# Side-chain requirements for a nanobody against an ASCH domain-containing protein

The site on this ASCH domain-containing protein from Nocardiaceae poses a mixed chemical problem. Its helices present nonpolar side chains alongside charged ones, and its loops add arginines and exposed backbone. A nanobody must cover the nonpolar surface without leaving polar groups buried and unpaired. All structures and binding effects described here, however reasonable they look, are computed and have not been measured.

Target sequence: MIFTDRVARGIASGKVTRVFRRWAAPRVRVGTKLHTKAGVVEIVSVDRVDTKDISDDDARAAGEQSLAALSATLRGTELDPVFRIEVRYTGPDERIELSDRADLSELEVGEISSALERLDRASRRGAWTTAVLVAVADNQGCRAAELATLLGREKESLKLDVRKLKNLGLTRSLDVGYEISSRGATYLRTIRSRSPA

Starting nanobody: QVQLQESGGGLVQPGGSLRLSCAASGSFGGFLLMGWYRQPPGKQREWVATITEDGGTNYADSVKGRFAISRDNAKNTVYLQMNDLKPEDTAVYYCNAVGLLGLSWGQGTQVTVSS

Modelled complex:
């Protein structure tokens, strides 16, 4: 389970107390502690909910402007159940400094990798996710048209695909262009460290 | 650091064929995407073709049906087969690769199509 920097900061400030995920089955347990760039987050509860029962209070507790905005964050097929996950900030990691490159747990890296593999398998163009992420990281601030040329992509289709990476918290949109997020950069650093020289 | 070396350029008559090669060396970790670009005289560099790690191919409209991109993973090499060449295909052709460790460009190879 991974959080965007915005959500992680929201949890640390107390603004975000709920997270919603569409999964075939629960992927976290009550009491699980997740290490984020903002500190340690604990899973307080995991409840299966019907999407029709998600309230305006839920959207606010998730740090979203509206139910429509919250619904736009959900991944997976519409047939998969939605889980409402209560989260709590437990503070900085007193035993492990937040500056350590272990900010992404093995579970979190695995969840990112699984999401990227799903996107790649769904593509008629072939695997694209890691190549786009690397291109964004190496060309910070590059505009969509320039990035599309670099990747041999049609611009509008690339913008949609970059948005999918943004929805996973791996990229950010600037006023002009794109950048890799702190979470995206840590993910890349992690999978690079696992690559043979 | 990966280094890319293009080869196979040259002078050819209209309607002819050439095969370009781009060999990758150094610490690459495998390429995620490789592509061919070209810079015609007095014009900006333009995209020609790309091939993904799993073999997906994409082409610019101006070369579709005439050019074919392929790869040999054992040799870390990508190829561009150029058929039915036209004078407007005259350009310096560049190879580009996106690997896990970053992007790299080749030095370019000249293709001239002239009667």
């Amino acid at each position: 389970m991974i959080f965007t920097d915005r959500v992680a900061r929201g949890i640390a400030s107390g603004k975000v107390t709920r997270v919603f995920r569409r999964w075939a089955a629960p992927r976290v347990r009550v009491g699980t502690k997740l290490h984020t760039k903002a500190g340690v987050v604990e899973i307080v509860s995991v409840d299966r909910v019907d999407t029709k029962d998600i309230s305006d209070d839920d959207a606010r507790a998730a740090g979203e402007q509206s139910l429509a905005a919250l619904s736009a964050t959900l991944r997976g097929t519409e047939l998969d159940p939605v889980f409402r996950i209560e989260v709590r900030y437990t503070g900085p990691d007193e035993r492990i400094e937040l500056s350590d490159r272990a900010d992404l747990s093995e579970l979190e890296v695995g969840e990112i990798s699984s999401a990227l593999e799903r996107l790649d398998r769904a593509s008629r163009r072939g695997a694209w996710t890691t190549a786009v992420l690397v291109a964004v990281a190496d060309n910070q601030g590059c505009r969509a048209a320039e990035l599309a040329t670099l990747l041999g992509r049609e611009k509008e289709s690339l913008k949609l695909d970059v948005r999918k990476l943004k929805n996973l918290g791996l990229t950010r949109s600037l006023d002009v262009g794109y950048e890799i997020s702190s979470r995206g950069a840590t993910y890349l650093r992690t999978i690079r460290s696992r690559s043979p020289a | 650091q990966v280094q890319l070396q293009e080869s196979g350029g040259g002078l050819v008559q209209p309607g002819g064929s050439l095969r370009l090669s781009c060999a990758a060396s150094g610490s690459f970790g495998g390429f995620l995407l490789m592509g061919w670009y070209r810079q015609p005289p007095g014009k900006q560099r333009e995209w020609v073709a790309t091939i993904t790690e799993d073999g997906g191919t994409n082409y610019a409209d101006s070369v579709k049906g005439r050019f074919a991109i392929s790869r040999d993973n054992a040799k870390n090499t990508v190829y561009l087969q150029m058929n039915d060449l036209k004078p407007e295909d005259t350009a310096v052709y560049y190879c580009n690769a996106v690997g896990l460790l970053g992007l790299s460009w080749g030095q370019g190879t000249q293709v001239t199509v002239s009667s």

Numbering is sequential along each chain, with no antibody scheme applied. The binder ends at position 115, so every higher number belongs to the target.

In the starting model, the binder's CDR1 places Leu32 against target Thr130 and Ala131, and Leu33 against Leu151. In CDR2, Asp54 lies on Gly126 and Ala127 and hydrogen-bonds to the latter's backbone. CDR3 contacts helical residues through Val98, Leu100, Leu101 and Leu103, while framework Tyr37 and Trp47 meet the stretch from Thr149 to Gly152. Each candidate is built on, and compared with, the best design so far, called the reference.

## L100M

Once L100M is made, the predicted interaction with the target is severely undermined. In CDR3, Leu100 rests against target Ile191 and Arg192, and its backbone hydrogen-bonds to Arg192. The methionine candidate cannot be placed reliably on the target. Both side chains are nonpolar, which suggests that leucine's particular shape matters here.

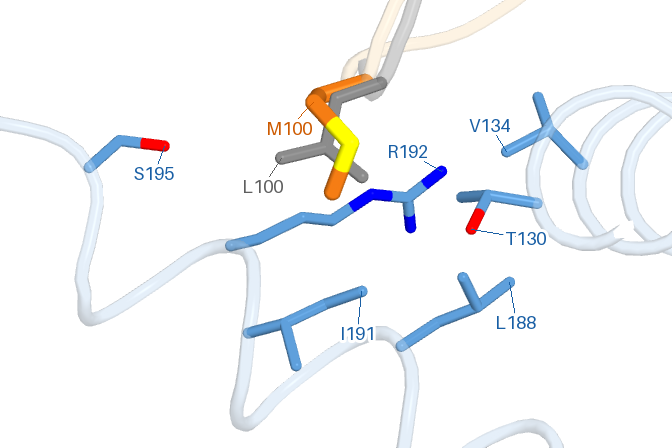
L100M near target Ile191 and Arg192, with the old side chain in gray, the new one in orange and target residues in blue. The close-ups each come from a single predicted structure, whose polar contacts are dashed; a bond that most other predictions lack is treated as absent in the text.

## N96D

According to the structural model, N96D sharply decreases binding to the target. Asn96, at the base of CDR3, only grazes target Leu150, and the aspartate candidate has no dependable binding geometry. So slight a contact does not explain the loss, although a new negative charge beside a nonpolar surface could be costly.

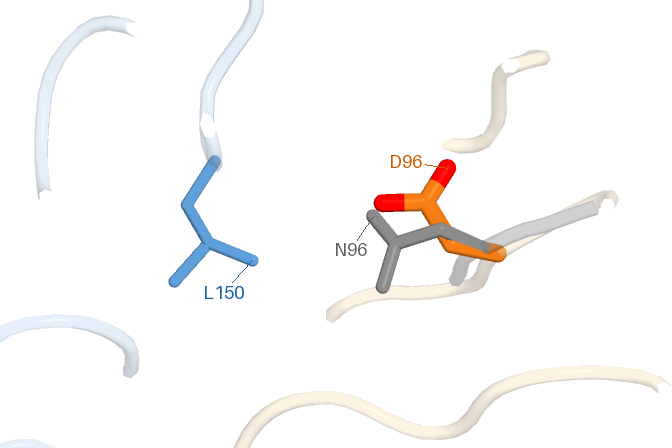
N96D beside target Leu150, with the candidate superposed on the reference pose.

## L101F

If L101F is tested, it should come out ahead of the reference. Leu101 in CDR3 contacts target Arg192, and phenylalanine keeps that contact while extending to Ala197. Binder Tyr37 also gains a hydrogen bond to the Gly152 backbone. The broad, flat ring plausibly covers more of the surface where this helix gives way to the terminal loop. The candidate becomes the reference.

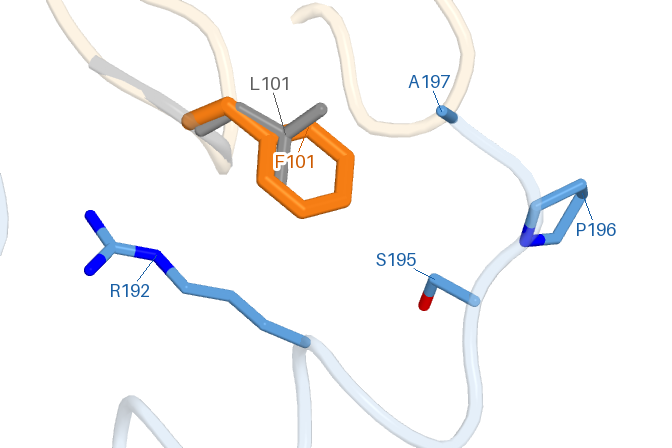
L101F with target Arg192, Ser195, Pro196 and Ala197.

## L100Y

Once L100Y is made, the modelled interaction is greatly weakened. Tyrosine retains leucine's contact with target Ile191 and the backbone hydrogen bond, and it reaches Thr130 and Ser195, but it no longer lies against Arg192. Touching more residues evidently need not mean fitting better, and the ring may be too large for this space. Leu100 stays.

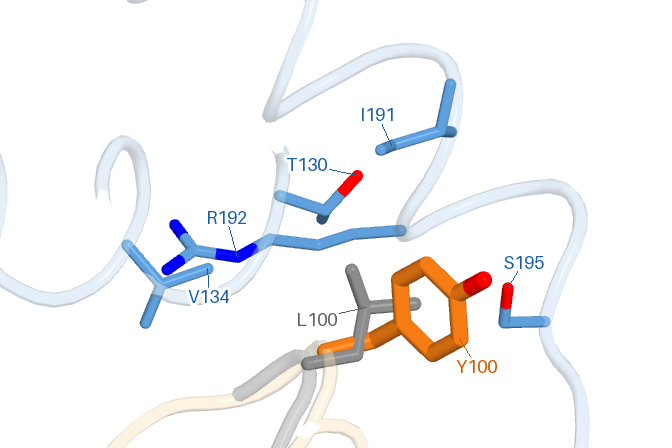
L100Y among target Thr130, Ile191, Arg192 and Ser195.

## L32Y+L100I

According to the structural model, L32Y+L100I decreases binding. Tyr32 in CDR1 meets target Thr130 and Ala131 as leucine does, and Ile100 keeps the same partners and backbone hydrogen bond as Leu100. The contacts therefore leave the decline unexplained. Isoleucine's branch next to the backbone might fit less well, but this candidate cannot separate the two mutations.

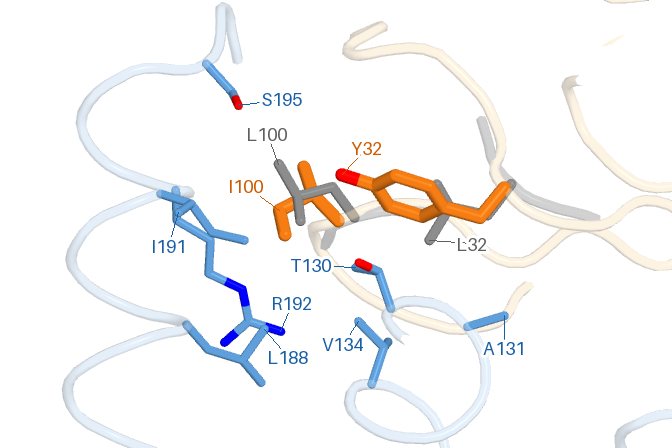
L32Y and L100I with target Thr130, Ala131, Ile191 and Arg192.

## L100S+F101Y

If L100S+F101Y is tested, it should fall far behind the reference. The model finds no reliable arrangement to replace the contacts of Leu100 with target Ile191 and Arg192, and of Phe101 with Arg192 and Ala197. Serine removes most of a nonpolar side chain, which fits the sensitivity already seen at position 100. The effect of the tyrosine hydroxyl remains unknown.

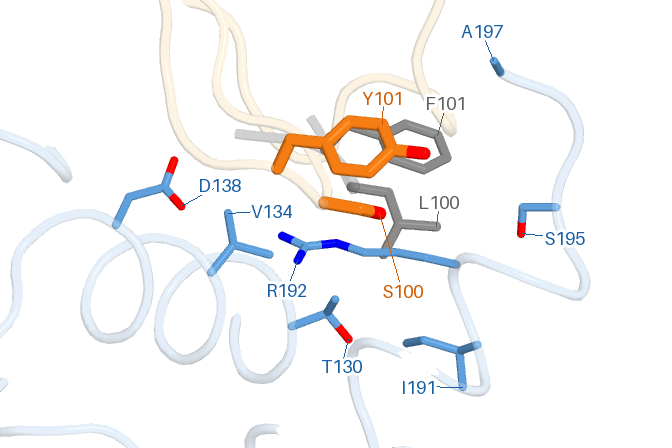
L100S and F101Y near target Ile191, Arg192 and Ala197, with the candidate superposed on the reference pose.

## L32Y+N58E

Once L32Y+N58E is made, the predicted interaction is preserved at about the reference level. Tyr32 again covers target Thr130 and Ala131. In CDR2, Asn58 only brushes Arg125, and glutamate makes no persistent contact. Binder Asn96 gains a hydrogen bond to the Leu150 backbone. Tyr32 appears tolerable, which casts suspicion on L100I in the earlier pair. Neither mutation is retained.

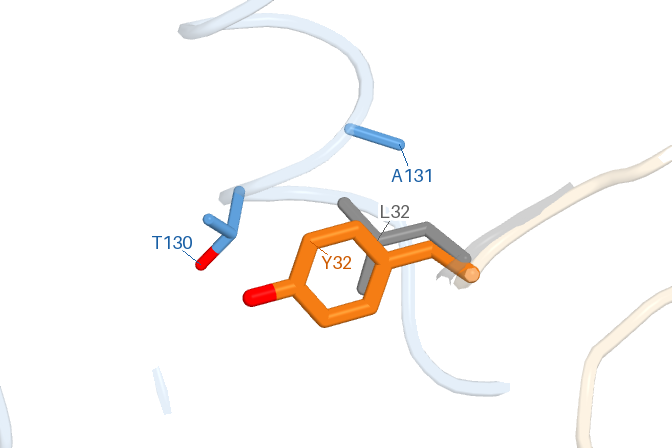
L32Y beside target Thr130 and Ala131, with the reference binder superposed on the new pose.

## L33Y+L103D

According to the structural model, L33Y+L103D strongly reduces binding. In the reference, Leu33 lies against target Leu151 and the backbone of Leu103 hydrogen-bonds to Asp138, whereas the candidate has no well-defined pose. Tyrosine could crowd Leu151, and aspartate could be repelled by Asp138. Either or both may be responsible.

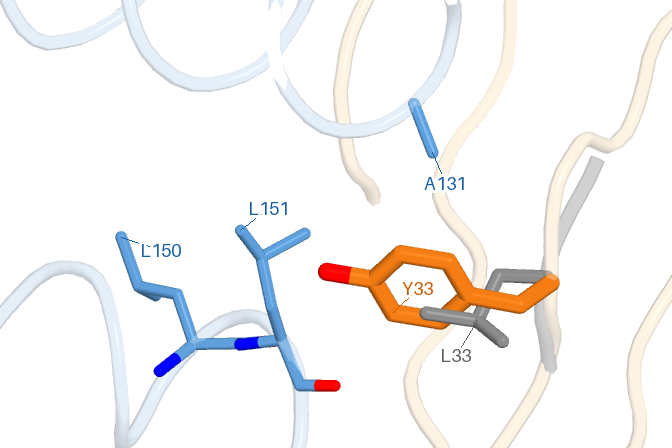
L33Y near target Ala131, Leu150 and Leu151, with the candidate superposed on the reference pose.

## G102R+L103I

If G102R+L103I is tested, it should come out far ahead of the reference. Position 103 in CDR3 exchanges its backbone hydrogen bond to target Asp138 for isoleucine contacts with Val134, Ala135 and Leu150, a nonpolar patch suited to a branched hydrocarbon. Gly102 skims Val134, Asp138 and Arg192, while Arg102 only grazes Asp138, although their opposite charges may still attract.

Elsewhere, binder Asn58 gains a hydrogen bond to Arg125, and Tyr37 loses its bond to Gly152. The gain belongs to the pair of mutations, and both enter the reference.

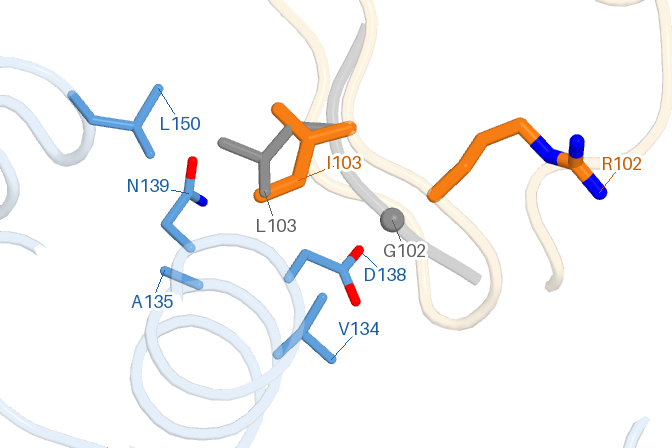
G102R and L103I with target Val134, Ala135, Asp138 and Leu150.

## N58E

Once N58E is made in this reference, the predicted interaction is badly undermined. Asn58 now lies against target Arg125 and hydrogen-bonds to both its side chain and backbone. Glutamate substitutes a salt bridge, but binder Thr52 and Asp54 lose contact with Gly126, and Asp54 loses its bond to Ala127. New contacts from Tyr37 and Phe101 do not compensate.

The charge pair may come at the cost of displacing CDR2. Because N58E is tolerated alongside L32Y in the earlier background, its effect seems to depend on context. Asn58 is kept.

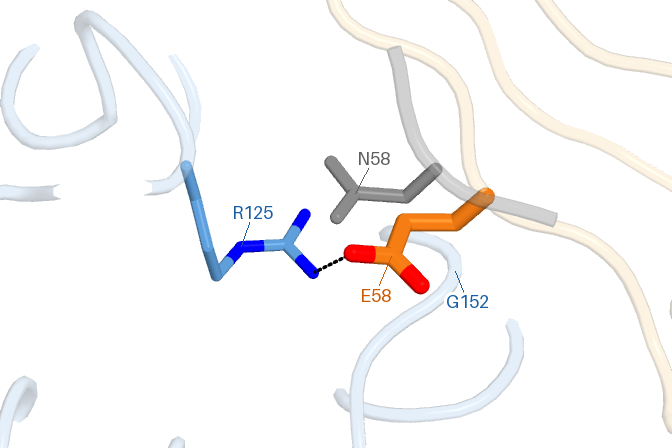
N58E with target Arg125 and Gly152.

## G56V

According to the structural model, G56V increases binding. Gly56 in CDR2 hardly reaches target Arg125, whereas valine settles against Arg125 and Gly126. A small nonpolar side chain plausibly fills empty space along this loop. Binder Tyr37 regains its bond to Gly152, and Asn58 gives up its hydrogen bond to Arg125, so that bond appears dispensable. Val56 joins the reference.

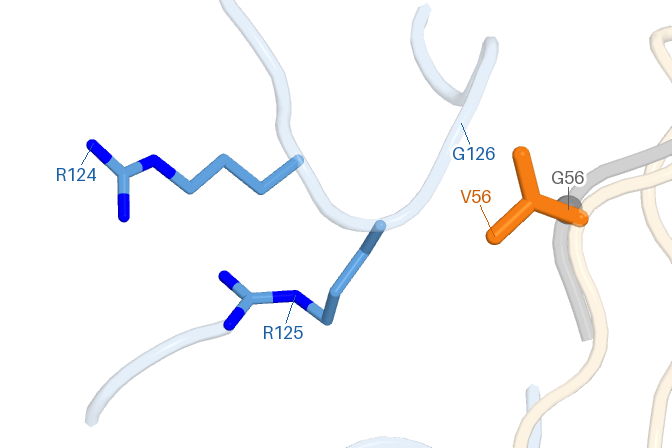
G56V beside target Arg124, Arg125 and Gly126.

## N58P

If N58P is tested, it should trail the reference by a wide margin. Asn58 is now only in marginal contact with target Arg125, and proline makes no lasting contact. Binder Leu33 also loses Leu151, and Phe101 loses a contact it has acquired with Ser195. These distant changes suggest that proline, with its constrained backbone and missing amide hydrogen, disturbs how the nanobody sits.

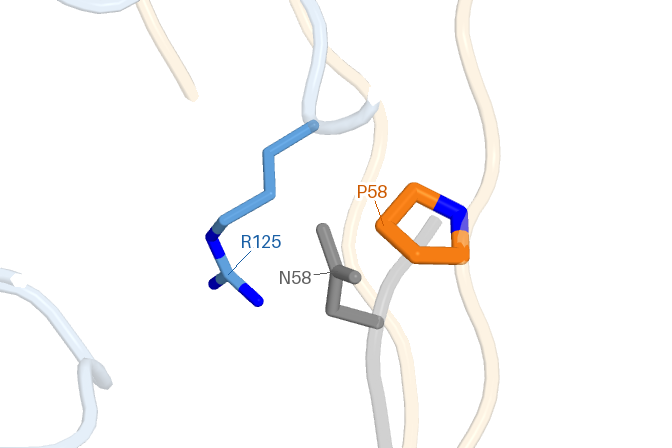
N58P beside target Arg125.

## D54K+L100N

Once D54K+L100N is made, the computed interaction is much weaker, and no trustworthy pose emerges. Lysine replaces the aspartate that contacts target Gly126 and Ala127, bringing positive charge toward a loop that carries Arg124 and Arg125. Asparagine puts a polar amide where leucine meets Ile191. Both are plausible liabilities, and their shares cannot be assigned.

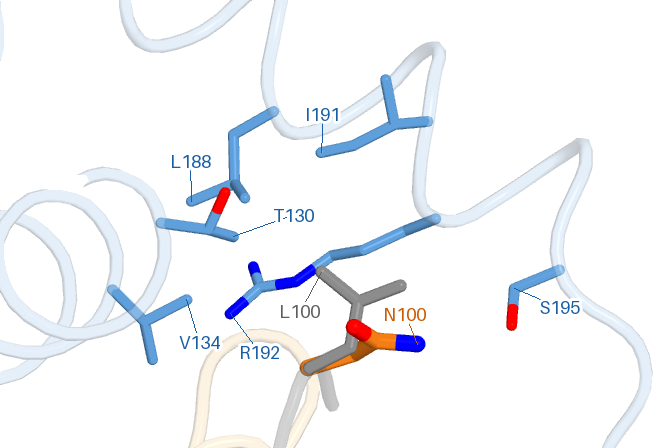
L100N near target Val134, Ile191 and Arg192, with the candidate superposed on the reference pose.

## L100Y+I103P

According to the structural model, L100Y+I103P greatly decreases binding. The reference anchors Leu100 at target Ile191 and Arg192, and Ile103 at Val134, Ala135 and Leu150, but the candidate's placement is uncertain. L100Y is already strongly unfavorable alone. Proline may also distort CDR3, though this result cannot establish that.

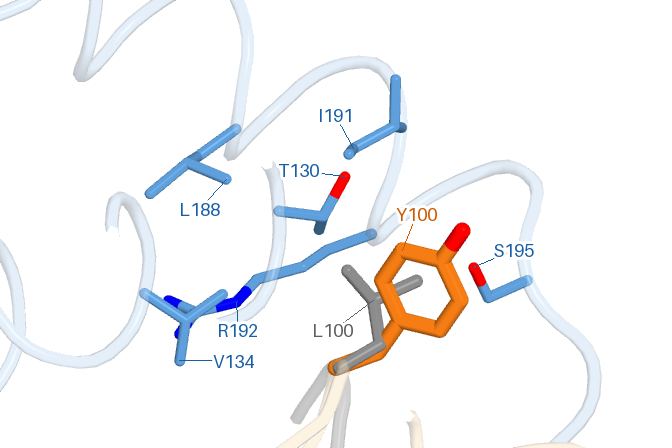
L100Y near target Thr130, Val134, Ile191 and Arg192.

## T50V

If T50V is tested, it should come out about level with the reference. Thr50 in CDR2 lightly touches target Leu151 and Gly152, while the similarly sized valine sits against Gly152. Binder Tyr37 gains contact with Leu150 but loses its bonds to Thr149 and Gly152. Asn58 bonds to the Gly152 backbone, and Thr52 leaves Gly126. These changes apparently cancel, and Thr50 remains.

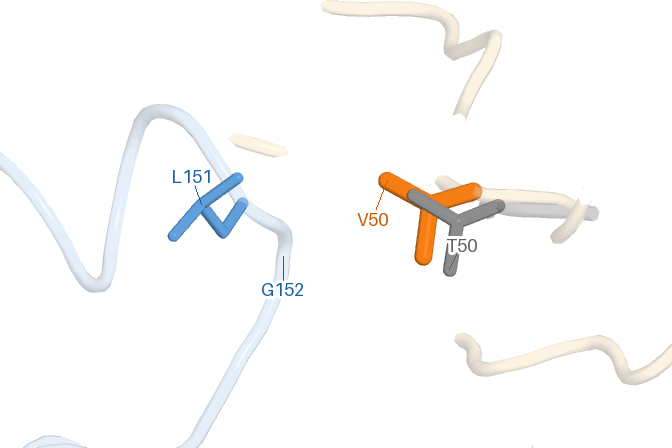
T50V with target Leu151 and Gly152.

## L32M+F101R

Once L32M+F101R is made, the predicted interaction is heavily undermined. Met32 keeps leucine's contacts with target Thr130 and Ala131. Arg101 still touches Arg192, but replaces phenylalanine's packing against Ser195 and Ala197 with hydrogen bonds to the backbones of Arg192, Ser195 and Pro196. Binder Asp54 also loses its hold on Gly126 and Ala127. Placing one arginine beside another may cost more than the new bonds return, although F101R is not tested alone.

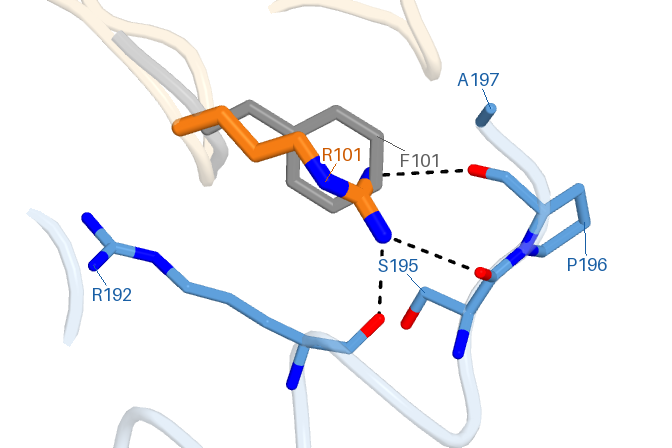
F101R with target Arg192, Ser195, Pro196 and Ala197.

## T50V+R102T

According to the structural model, T50V+R102T lowers binding. Val50 again sits against target Gly152, with similar shifts around it, and Thr102 grazes Asp138 as arginine does. Binder Ile103 gains contact with Asp138, while Asp54 stops packing against Ala127. Since T50V alone is roughly neutral, R102T is the likelier cause, perhaps through lost attraction to Asp138. The reference is unchanged.

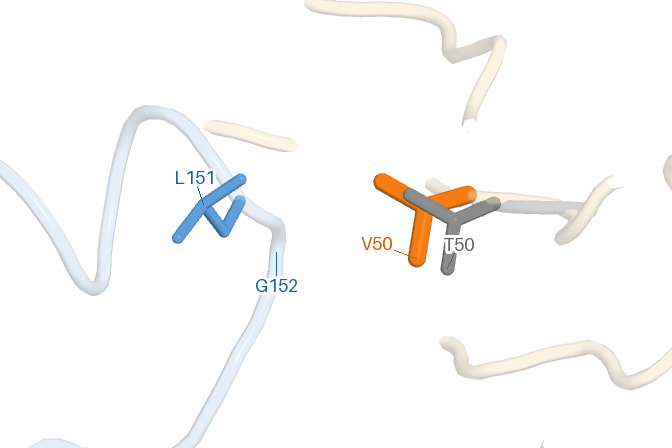
T50V beside target Leu151 and Gly152.

## S27H

If S27H is tested, it should roughly match the reference. Ser27 in CDR1 scarcely reaches target Ala197, whereas the larger histidine lies against it. Binder Val98 meanwhile loses contact with Val134. A contact with the target's last residue may be worth little, or be offset by that loss, and S27H is not retained.

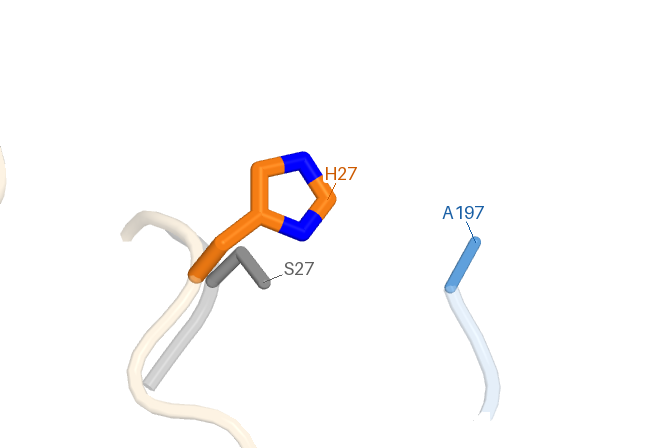
S27H beside target Ala197.

## The resulting design

The best design carries G56V+L101F+G102R+L103I. Its modelled interface is well defined, and it is predicted to bind far better than the starting nanobody.

Final nanobody: QVQLQESGGGLVQPGGSLRLSCAASGSFGGFLLMGWYRQPPGKQREWVATITEDGVTNYADSVKGRFAISRDNAKNTVYLQMNDLKPEDTAVYYCNAVGLFRISWGQGTQVTVSS

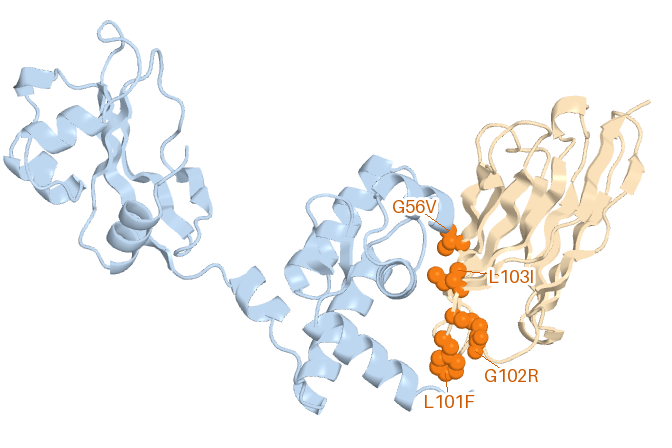
The whole final complex, with the target in pale blue, the binder in pale orange and side chains that differ from the start as orange spheres.

## What the predictions favor at this site

The predictions favor a CDR3 with closely fitted nonpolar side chains. Leucine is preferred at binder position 100, against target Ile191 and Arg192, and every candidate that replaces it fares worse. Phenylalanine suits position 101, along Arg192, Ser195 and Ala197. Isoleucine at 103 covers Val134, Ala135 and Leu150, and is favored together with Arg102 near Asp138.

In CDR2, the models favor valine at 56 against the Arg125–Gly126 loop, with Asn58 retained and Asp54 bonded to the Ala127 backbone. Binder Leu32, Leu33, Thr52, Val98, Trp47 and Trp105 supply further packing, and Tyr37 bonds to the backbones of target Thr149, Leu150 and Gly152. Positions 27 and 50, and probably 32, allow some variation without predicted gain.

The changes to avoid are replacement of Leu100, aspartate at 96, and proline or, in the improved background, glutamate at 58. Lys54, Tyr33, Arg101, Asp103 and Pro103 are suspect, though seen only in pairs. Across these models, an added salt bridge or hydrogen bond does not make up for disturbed packing elsewhere in the interface.